Substitutions in a minibinder against a Rubrivivax gelatinosus PEP-CTERM protein

A phenylalanine on a beta strand is the landmark of this site, its ring lying among aspartates, serines and arginines. It belongs to the target, the PEP-CTERM protein-sorting domain-containing protein of Rubrivivax gelatinosus, which is paired here with a 94-residue minibinder. All structures and outcomes below are computed predictions, and none has been checked by experiment.

Target sequence: MKTKTAMALAAAAWAALPAQATVQVVDFDRLVASTVLDKPFGAGDRLVLDSFAAGQRGRLEQTITFTVDSPLQIDGRANWSVLPRGSRLYRVDIDLLGADGELVLSDSFAGRAAGLANSVLAGALGPGTYTLRATGWGGRDASLDLSVAFAVPEPASAAMMAAGLGLLTLLAARRRRQR

Starting binder sequence: DDDDELDDEEFERFRKIMDEIIDELASRGEYRAMSREERLRIILKIVKKHGVSPEEFADMLEKGGERYLEYLRNQPNPKKKMRIFKTIYRTVFQ

The two are predicted to dock like this:
């Protein structure tokens, strides 16, 4: 016997499935675009922006609004094309804004190689609503990619993140950075 | 000048490699959710299959990439393929 016992054990096994980390991908195909992501980000999640405005020229302004339910560390990396033959994005700024539009984090330029420019967006976030805003000026086939990893902050990491954010803010006098 | 571009024979070899990489990444569902390491492993496996070193491929990609992008404009599903190409370029040179 007993069939009922076997079914109860199987049901209990299914009820114990763990939550899985997610990657939310946003693709924009226009220079000016916005979206709101309904699913909050937690530790282990990633946000990916894949922006490619084929055949378009002009001002780029793209926003992604999202929520965070717990204290998190972010580590974001952005890349954009500076190819010499017309596939360029210029004057790129990547900002993270709070719910009231206040500047929370700014990107820091990290150099150029092989037709790509790079920057880093890193810091600590409390729970809340944020808007990731990318601005620039696009050539014909402007491209911008951003990958943001969300992690649990360590206690010492929170203090180090505050110190690093302060330094990053000082270095992010972006009007003097070469791009 | 001549060192900055692929000749037609070199470009055709590069194009065949690139078309195969694009097809492979397109077949894998959400290639954009992969890590850079996973994408790079897929790319280099195909590159090695064609007898090309990673350094040679990076050189081909830098020299022939804009011509390849123009080629893609005239292919089926040009926007999709151009997006995948952009991801390949970034994966190699990031």
């Amino acid at each position: 016997m007993k069939t009922k016992t076997a079914m109860a054990l199987a049901a209990a096994a299914w009820a114990a499935l763990p939550a899985q980390a997610t990657v939310q991908v946003v693709d924009f195909d226009r220079l000016v675009a916005s979206t709101v992501l309904d699913k909050p980000f937690g530790a282990g999640d990633r946000l990916v922006l894949d922006s490619f405005a084929a055949g378009q020229r002009g001002r780029l302004e793209q926003t992604i609004t999202f929520t965070v339910d717990s204290p998190l560390q972010i580590d974001g990396r952005a890349n954009w094309s500076v190819l010499p033959r017309g596939s360029r994005l210029y004057r790129v700024d990547i900002d993270l804004l709070g719910a009231d539009g206040e500047l929370v984090l700014s990107d820091s330029f990290a150099g150029r190689a092989a037709g790509l420019a790079n920057s880093v967006l890193a810091g600590a976030l409390g729970p809340g609503t944020y808007t990731l805003r990318a601005t620039g000026w696009g050539g014909r086939d402007a491209s911008l990619d951003l990958s943001v990893a969300f992690a649990v902050p360590e206690p010492a990491s929170a203090a180090m993140m505050a110190a690093g954010l302060g330094l990053l803010t000082l270095l992010a006098a972006r009007r003097r950075r070469q791009r | 000048d001549d060192d900055d571009e692929l000749d037609d024979e070199e470009f055709e070899r590069f194009r065949k490699i690139m078309d195969e990489i694009i097809d492979e990444l397109a077949s894998r569902g959400e290639y954009r959710a992969m890590s850079r390491e996973e994408r790079l492993r897929i790319i280099l496996k195909i590159v090695k299959k064609h007898g090309v070193s990673p350094e040679e491929f990076a050189d081909m990609l830098e020299k022939g990439g804009e011509r390849y992008l123009e080629y893609l404009r005239n292919q089926p599903n040009p926007k999709k393929k151009m997006r995948i190409f952009k991801t390949i370029y970034r994966t190699v040179f990031q």

In the starting model, binder helix 4 lies across the target's strands. Its M82, R83 and K86 surround that phenylalanine, target F52, while its Y89, R90 and F93 reach the area around target A114, L116 and D145. Binder helix 3 runs past target R85 and D141, and a binder loop carrying E30, R32 and A33 meets target V23, V25 and D27. Each candidate is compared with the baseline, meaning the best design so far.

Y89L, in binder helix 4, gives a large predicted loss. The tyrosine rests against target A114 and L116 and hydrogen-bonds to the A114 backbone, whereas leucine keeps only the L116 contact. New salt bridges elsewhere do not make up the difference, which suggests that the ring's reach and its hydroxyl both matter.

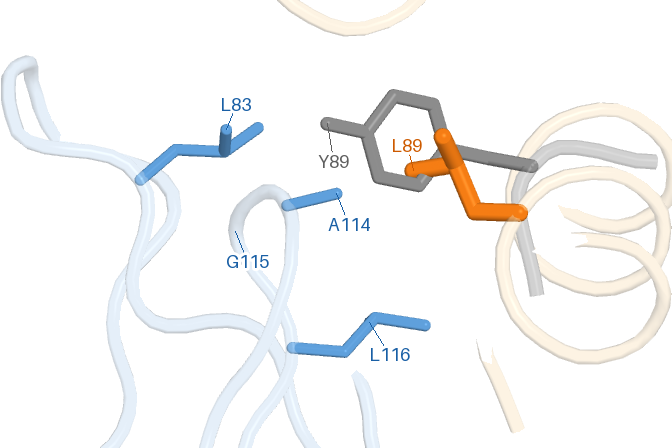
Y89L beside target A114, G115 and L116, with the old side chain in gray, the new one in orange and target residues in blue. Throughout, dashed lines are the polar contacts of just the one model drawn; the discussion ignores those that don't recur across predictions.

L69F, in binder helix 3, is predicted to boost binding. Leucine only grazes target S87, but phenylalanine lies against target F52 and D141. The larger ring probably fills space that leucine leaves open and gives F52 an aromatic partner. L69F is carried forward, and this candidate becomes the baseline.

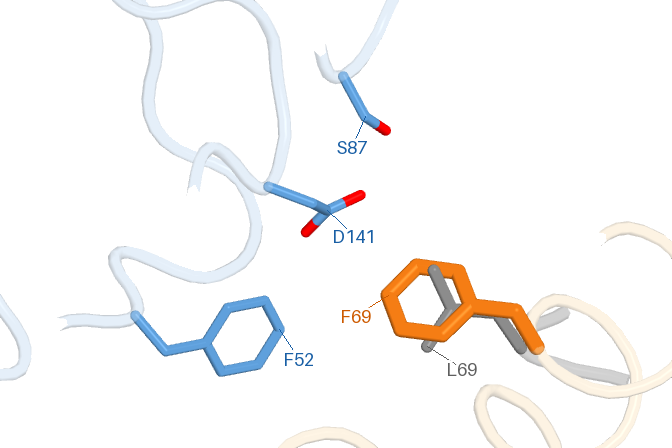
L69F with target F52, S87 and D141.

A33E, in the binder loop, scores below the baseline. Like alanine, glutamate touches target V23 and forms a backbone hydrogen bond to target R46, so the contacts do not explain the loss. A longer side chain may simply be harder to accommodate here.

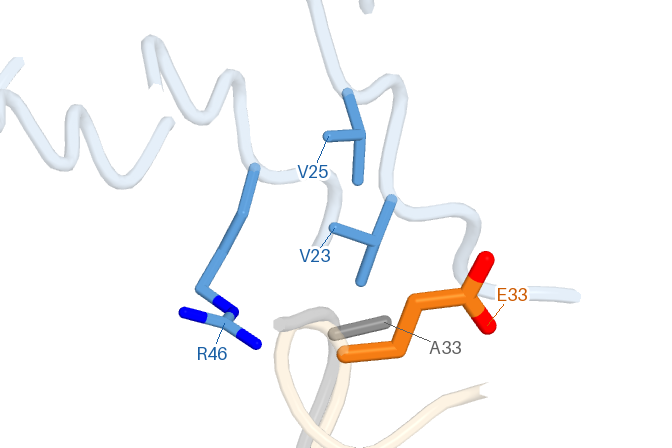
A33E near target V23, V25 and R46.

With R32H, in the same loop, predicted binding is much weaker. Arginine lies along target V25 and forms salt bridges with target D27 and D50. Histidine keeps the V25 contact and gains a backbone hydrogen bond to target R46, but both bridges disappear, and binder A33 loses its hold on target V23 and R46. A short, mostly neutral ring appears to be a poor replacement for a long cation between aspartates.

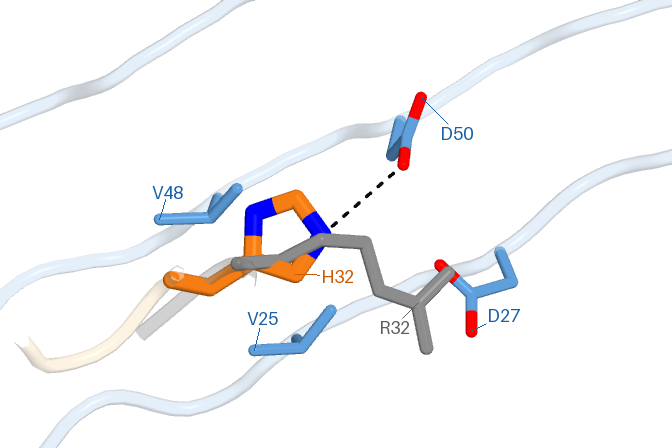
R32H with target V25, D27, V48 and D50.

K86A, in binder helix 4, is predicted to diminish binding. In the current baseline the lysine leans on target F52 and S143, without the salt bridges to target D50 and D145 seen in the starting model. Alanine makes only glancing contact with S143. Although helix 3 picks up contacts, the likely cost is the loss of side-chain bulk beside F52.

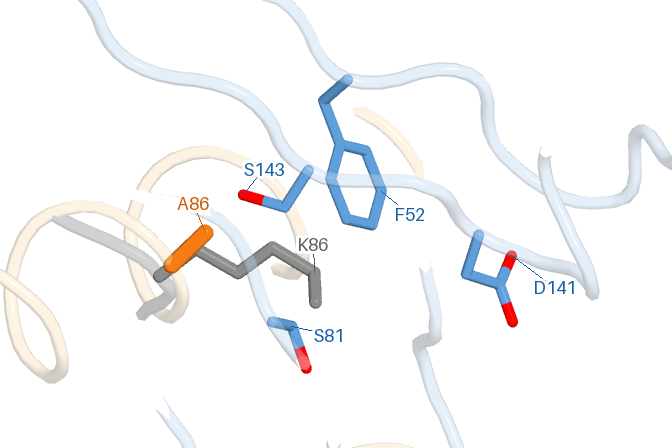
K86A among target F52, S81, D141 and S143.

F93V, near the end of binder helix 4, scores far below the baseline. Both side chains touch target A114, so no change of partner accounts for the drop. Valine may cover less of that target loop than the broad ring does, and its beta branching is generally less comfortable in a helix.

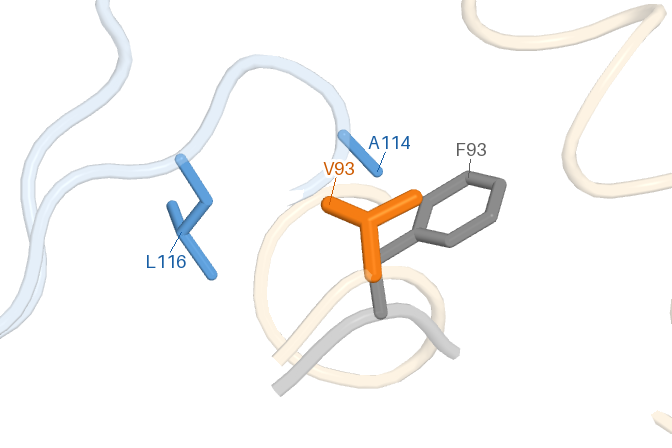
F93V next to target A114 and L116.

M82Y, in binder helix 4, is predicted to be severely damaging. Tyrosine still meets target F52, as methionine does, but the binder settles in a different position. Binder F69 loses target F52 and D141, binder E70 loses its salt bridge to target R140, and binder R39 approaches the like-charged target R46. The rigid ring probably cannot fit where the flexible methionine does.

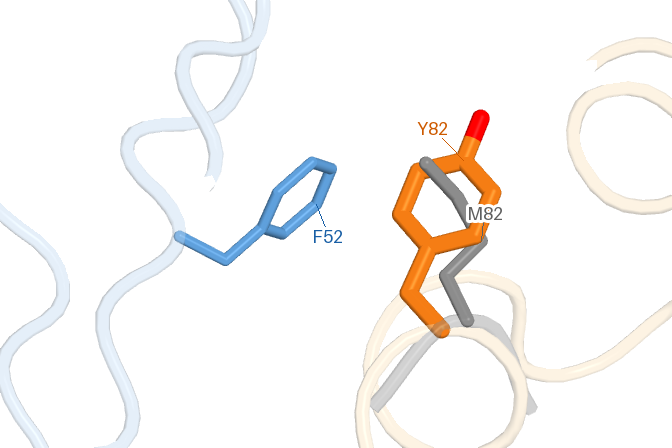
M82Y and target F52, with the old binder laid onto the new pose.

R83H, in binder helix 4, brings a large predicted loss. The arginine hydrogen-bonds to the backbone of target F28 and D50, pairs with the charge of D50 and rests against target F52. With histidine the binder cannot be placed reliably, so no new contacts can be assigned. Arginine's length, charge and hydrogen-bond donors plausibly anchor the arrangement.

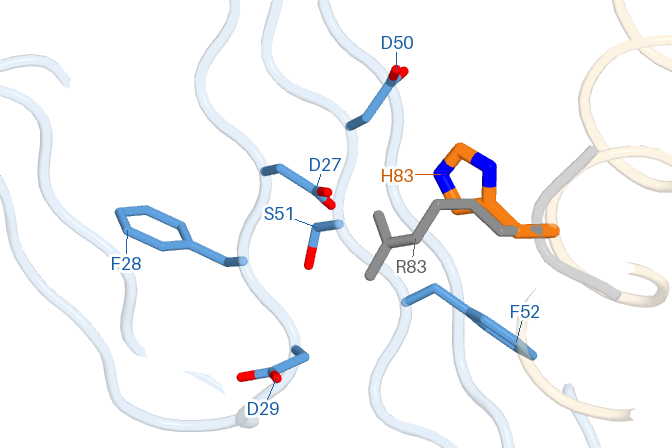
R83H with target D27, F28, D29, D50 and F52.

M34Q, in the binder loop, is predicted to be tolerated, scoring about level with the baseline. Either side chain only brushes target R46, consistent with a position at the edge of the interface. A salt bridge from binder E66 to target R85 and a hydrogen bond from binder Q94 to target N79 appear without a clear benefit, and the substitution is not kept.

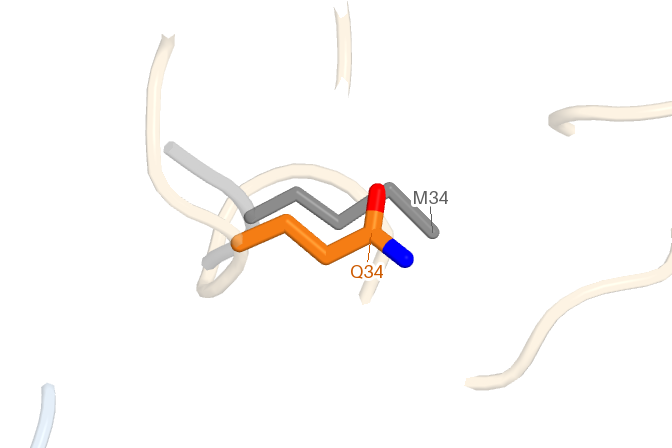
M34Q, with no target residue near enough to be drawn.

For M82F, in binder helix 4, predicted binding is much weaker. The ring maintains contact with target F52, but the binder moves. Its A33 loses target V23 and R46, its R32 no longer lies against target D50, and its R39 nears the positive charge of target R46. Since tyrosine also displaces the binder, the ring itself looks a likelier cause than the hydroxyl.

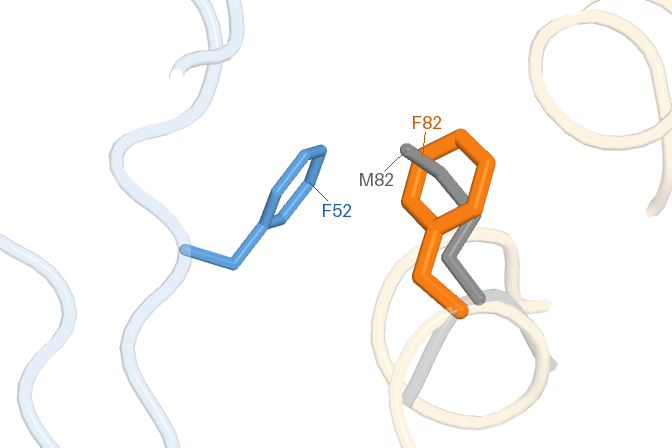
M82F beside target F52, with the old binder superimposed on the new pose.

E30F, in the binder loop, gives a predicted loss. Glutamate sits against target V25, whereas phenylalanine finds no lasting contact with the target, and binder R32 also slips off V25. A hydrophobic side chain near a valine does not necessarily settle onto it.

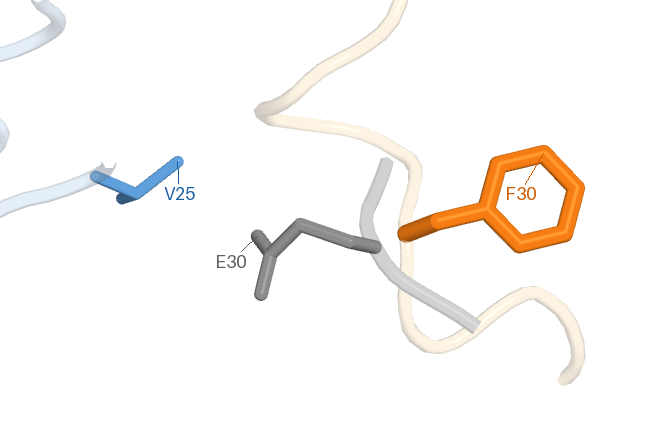
E30F near target V25.

M82T, in binder helix 4, scores far below the baseline. Threonine fails to maintain methionine's contact with target F52, and the binder shifts, bringing its K79 onto F52 and breaking the backbone hydrogen bond between its A33 and target R46. A short, branched residue thus disturbs the placement just as the aromatic ones do. The position seems to need a side chain that is long, slim and flexible.

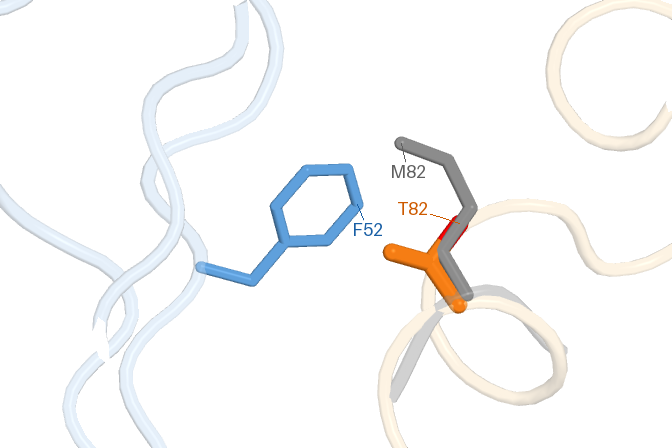
M82T and target F52, with the old binder overlaid on the new pose.

A33L, in the binder loop, is predicted to diminish binding sharply. Alanine's contact with target V23 and its backbone hydrogen bond to target R46 are both lost, and leucine only skims target V25. Together with A33E, this suggests that the loop sits best against the target with a small side chain here.

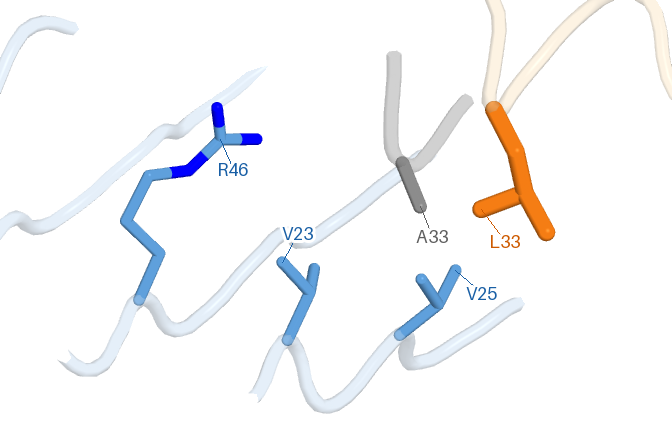
A33L with target V23, V25 and R46.

R83V, in binder helix 4, is predicted to be highly damaging. Valine has neither the charge to pair with target D50 nor side-chain donors for the backbone of target F28 and D50, and the model finds no dependable placement for the binder. Histidine has the same effect, which supports the reading of binder R83 as an anchor.

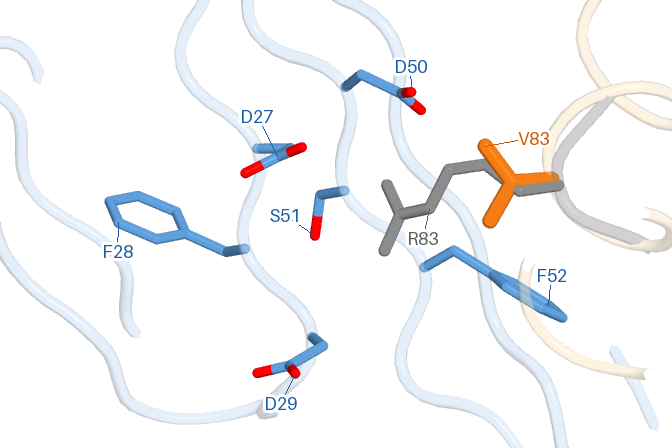
R83V laid onto the earlier design's pose, with target D27, F28, D50 and F52.

With E30M, in the binder loop, predicted binding is weaker. Methionine gives up glutamate's contact with target V25 without finding a stable partner, and binder R83 loses its hydrogen bond to the target F28 backbone. Both hydrophobic replacements fall short, so the glutamate may help hold the loop in shape, though the contacts do not show how.

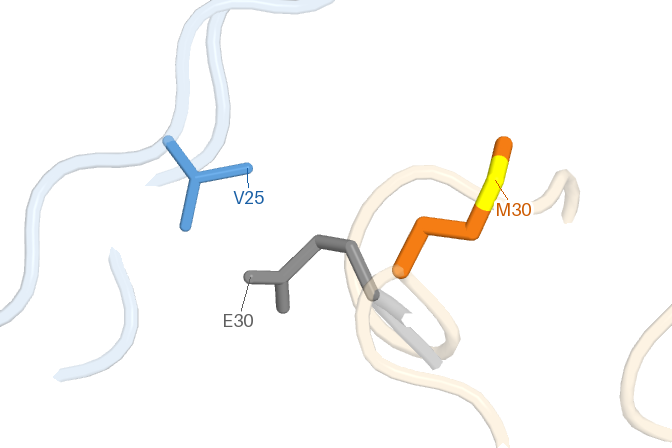
E30M next to target V25.

K79E, in binder helix 4, leaves predicted binding essentially unchanged. Lysine and glutamate each touch target A54, and the indifference to charge reversal suggests that this contact does not depend on the charged tip. The baseline keeps its lysine.

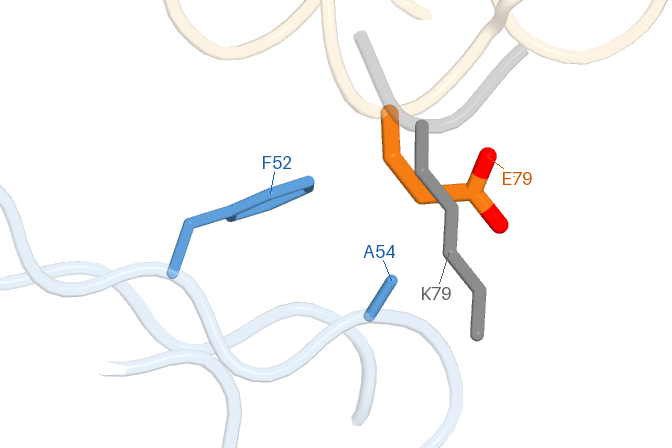
K79E with target F52 and A54.

K86F, in binder helix 4, gives a predicted gain. Phenylalanine retains lysine's contacts with target F52 and S143 and adds target S81 and S87. Binder E66 also gains contact with target L83, along with a salt bridge to target R85 and a hydrogen bond to its backbone, while binder E70 loses its bridge to target R140. Read alongside K86A, the result suggests that filling this space matters more than supplying a positive charge. K86F joins the baseline.

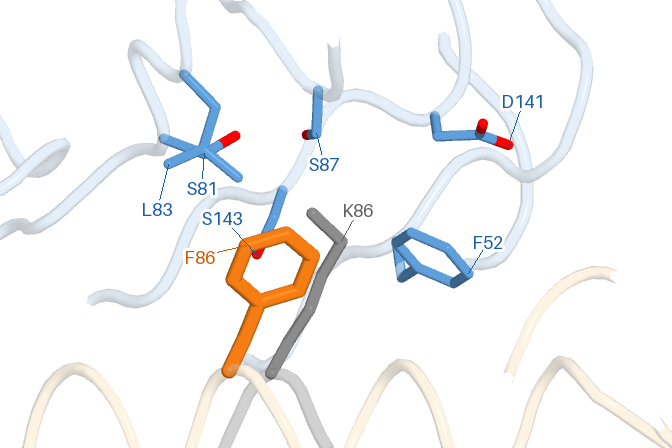
K86F among target F52, S81, S87 and S143.

The best design overall carries L69F and K86F, and it scores far above the starting design, with a confidently predicted interface.

Final binder sequence: DDDDELDDEEFERFRKIMDEIIDELASRGEYRAMSREERLRIILKIVKKHGVSPEEFADMLEKGGERYFEYLRNQPNPKKKMRIFFTIYRTVFQ

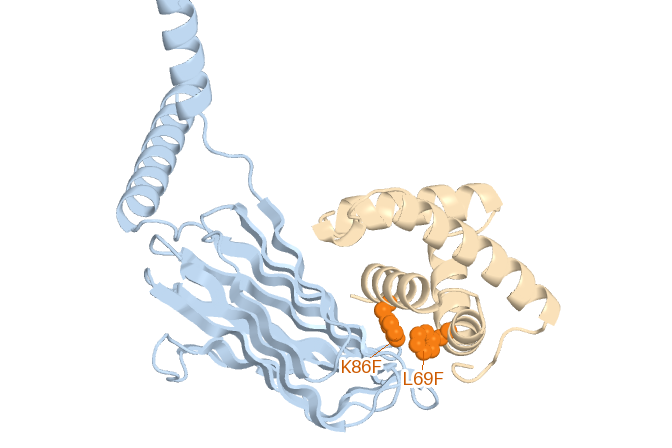
The whole final complex, with the target in pale blue, the binder in pale orange and the side chains changed by L69F and K86F as orange spheres.

The predictions favor a binder that surrounds target F52 with well-fitted nonpolar side chains: phenylalanine at binder positions 69 and 86, and flexible methionine at 82. Next to this cluster they favor arginine at binder position 83, for target D50 and the nearby backbone, and at 32, for target D27 and D50. Toward target A114, they favor the binder's aromatic Y89 and F93, with the tyrosine supplying a hydrogen bond. The binder loop does best with glutamate at 30 and a small alanine at 33, while positions 34 and 79 accept the substitutions tried.

The changes to avoid in the binder, according to the same predictions, are shortening either arginine, trading the rings at 89 and 93 for smaller aliphatic groups, trimming 86 to alanine, enlarging 33 and making 30 hydrophobic. Closeness to target F52 is not enough to justify an aromatic residue: rings are predicted to be advantageous at 69 and 86, but at 82 a ring, like a short threonine, moves the binder and greatly weakens predicted binding.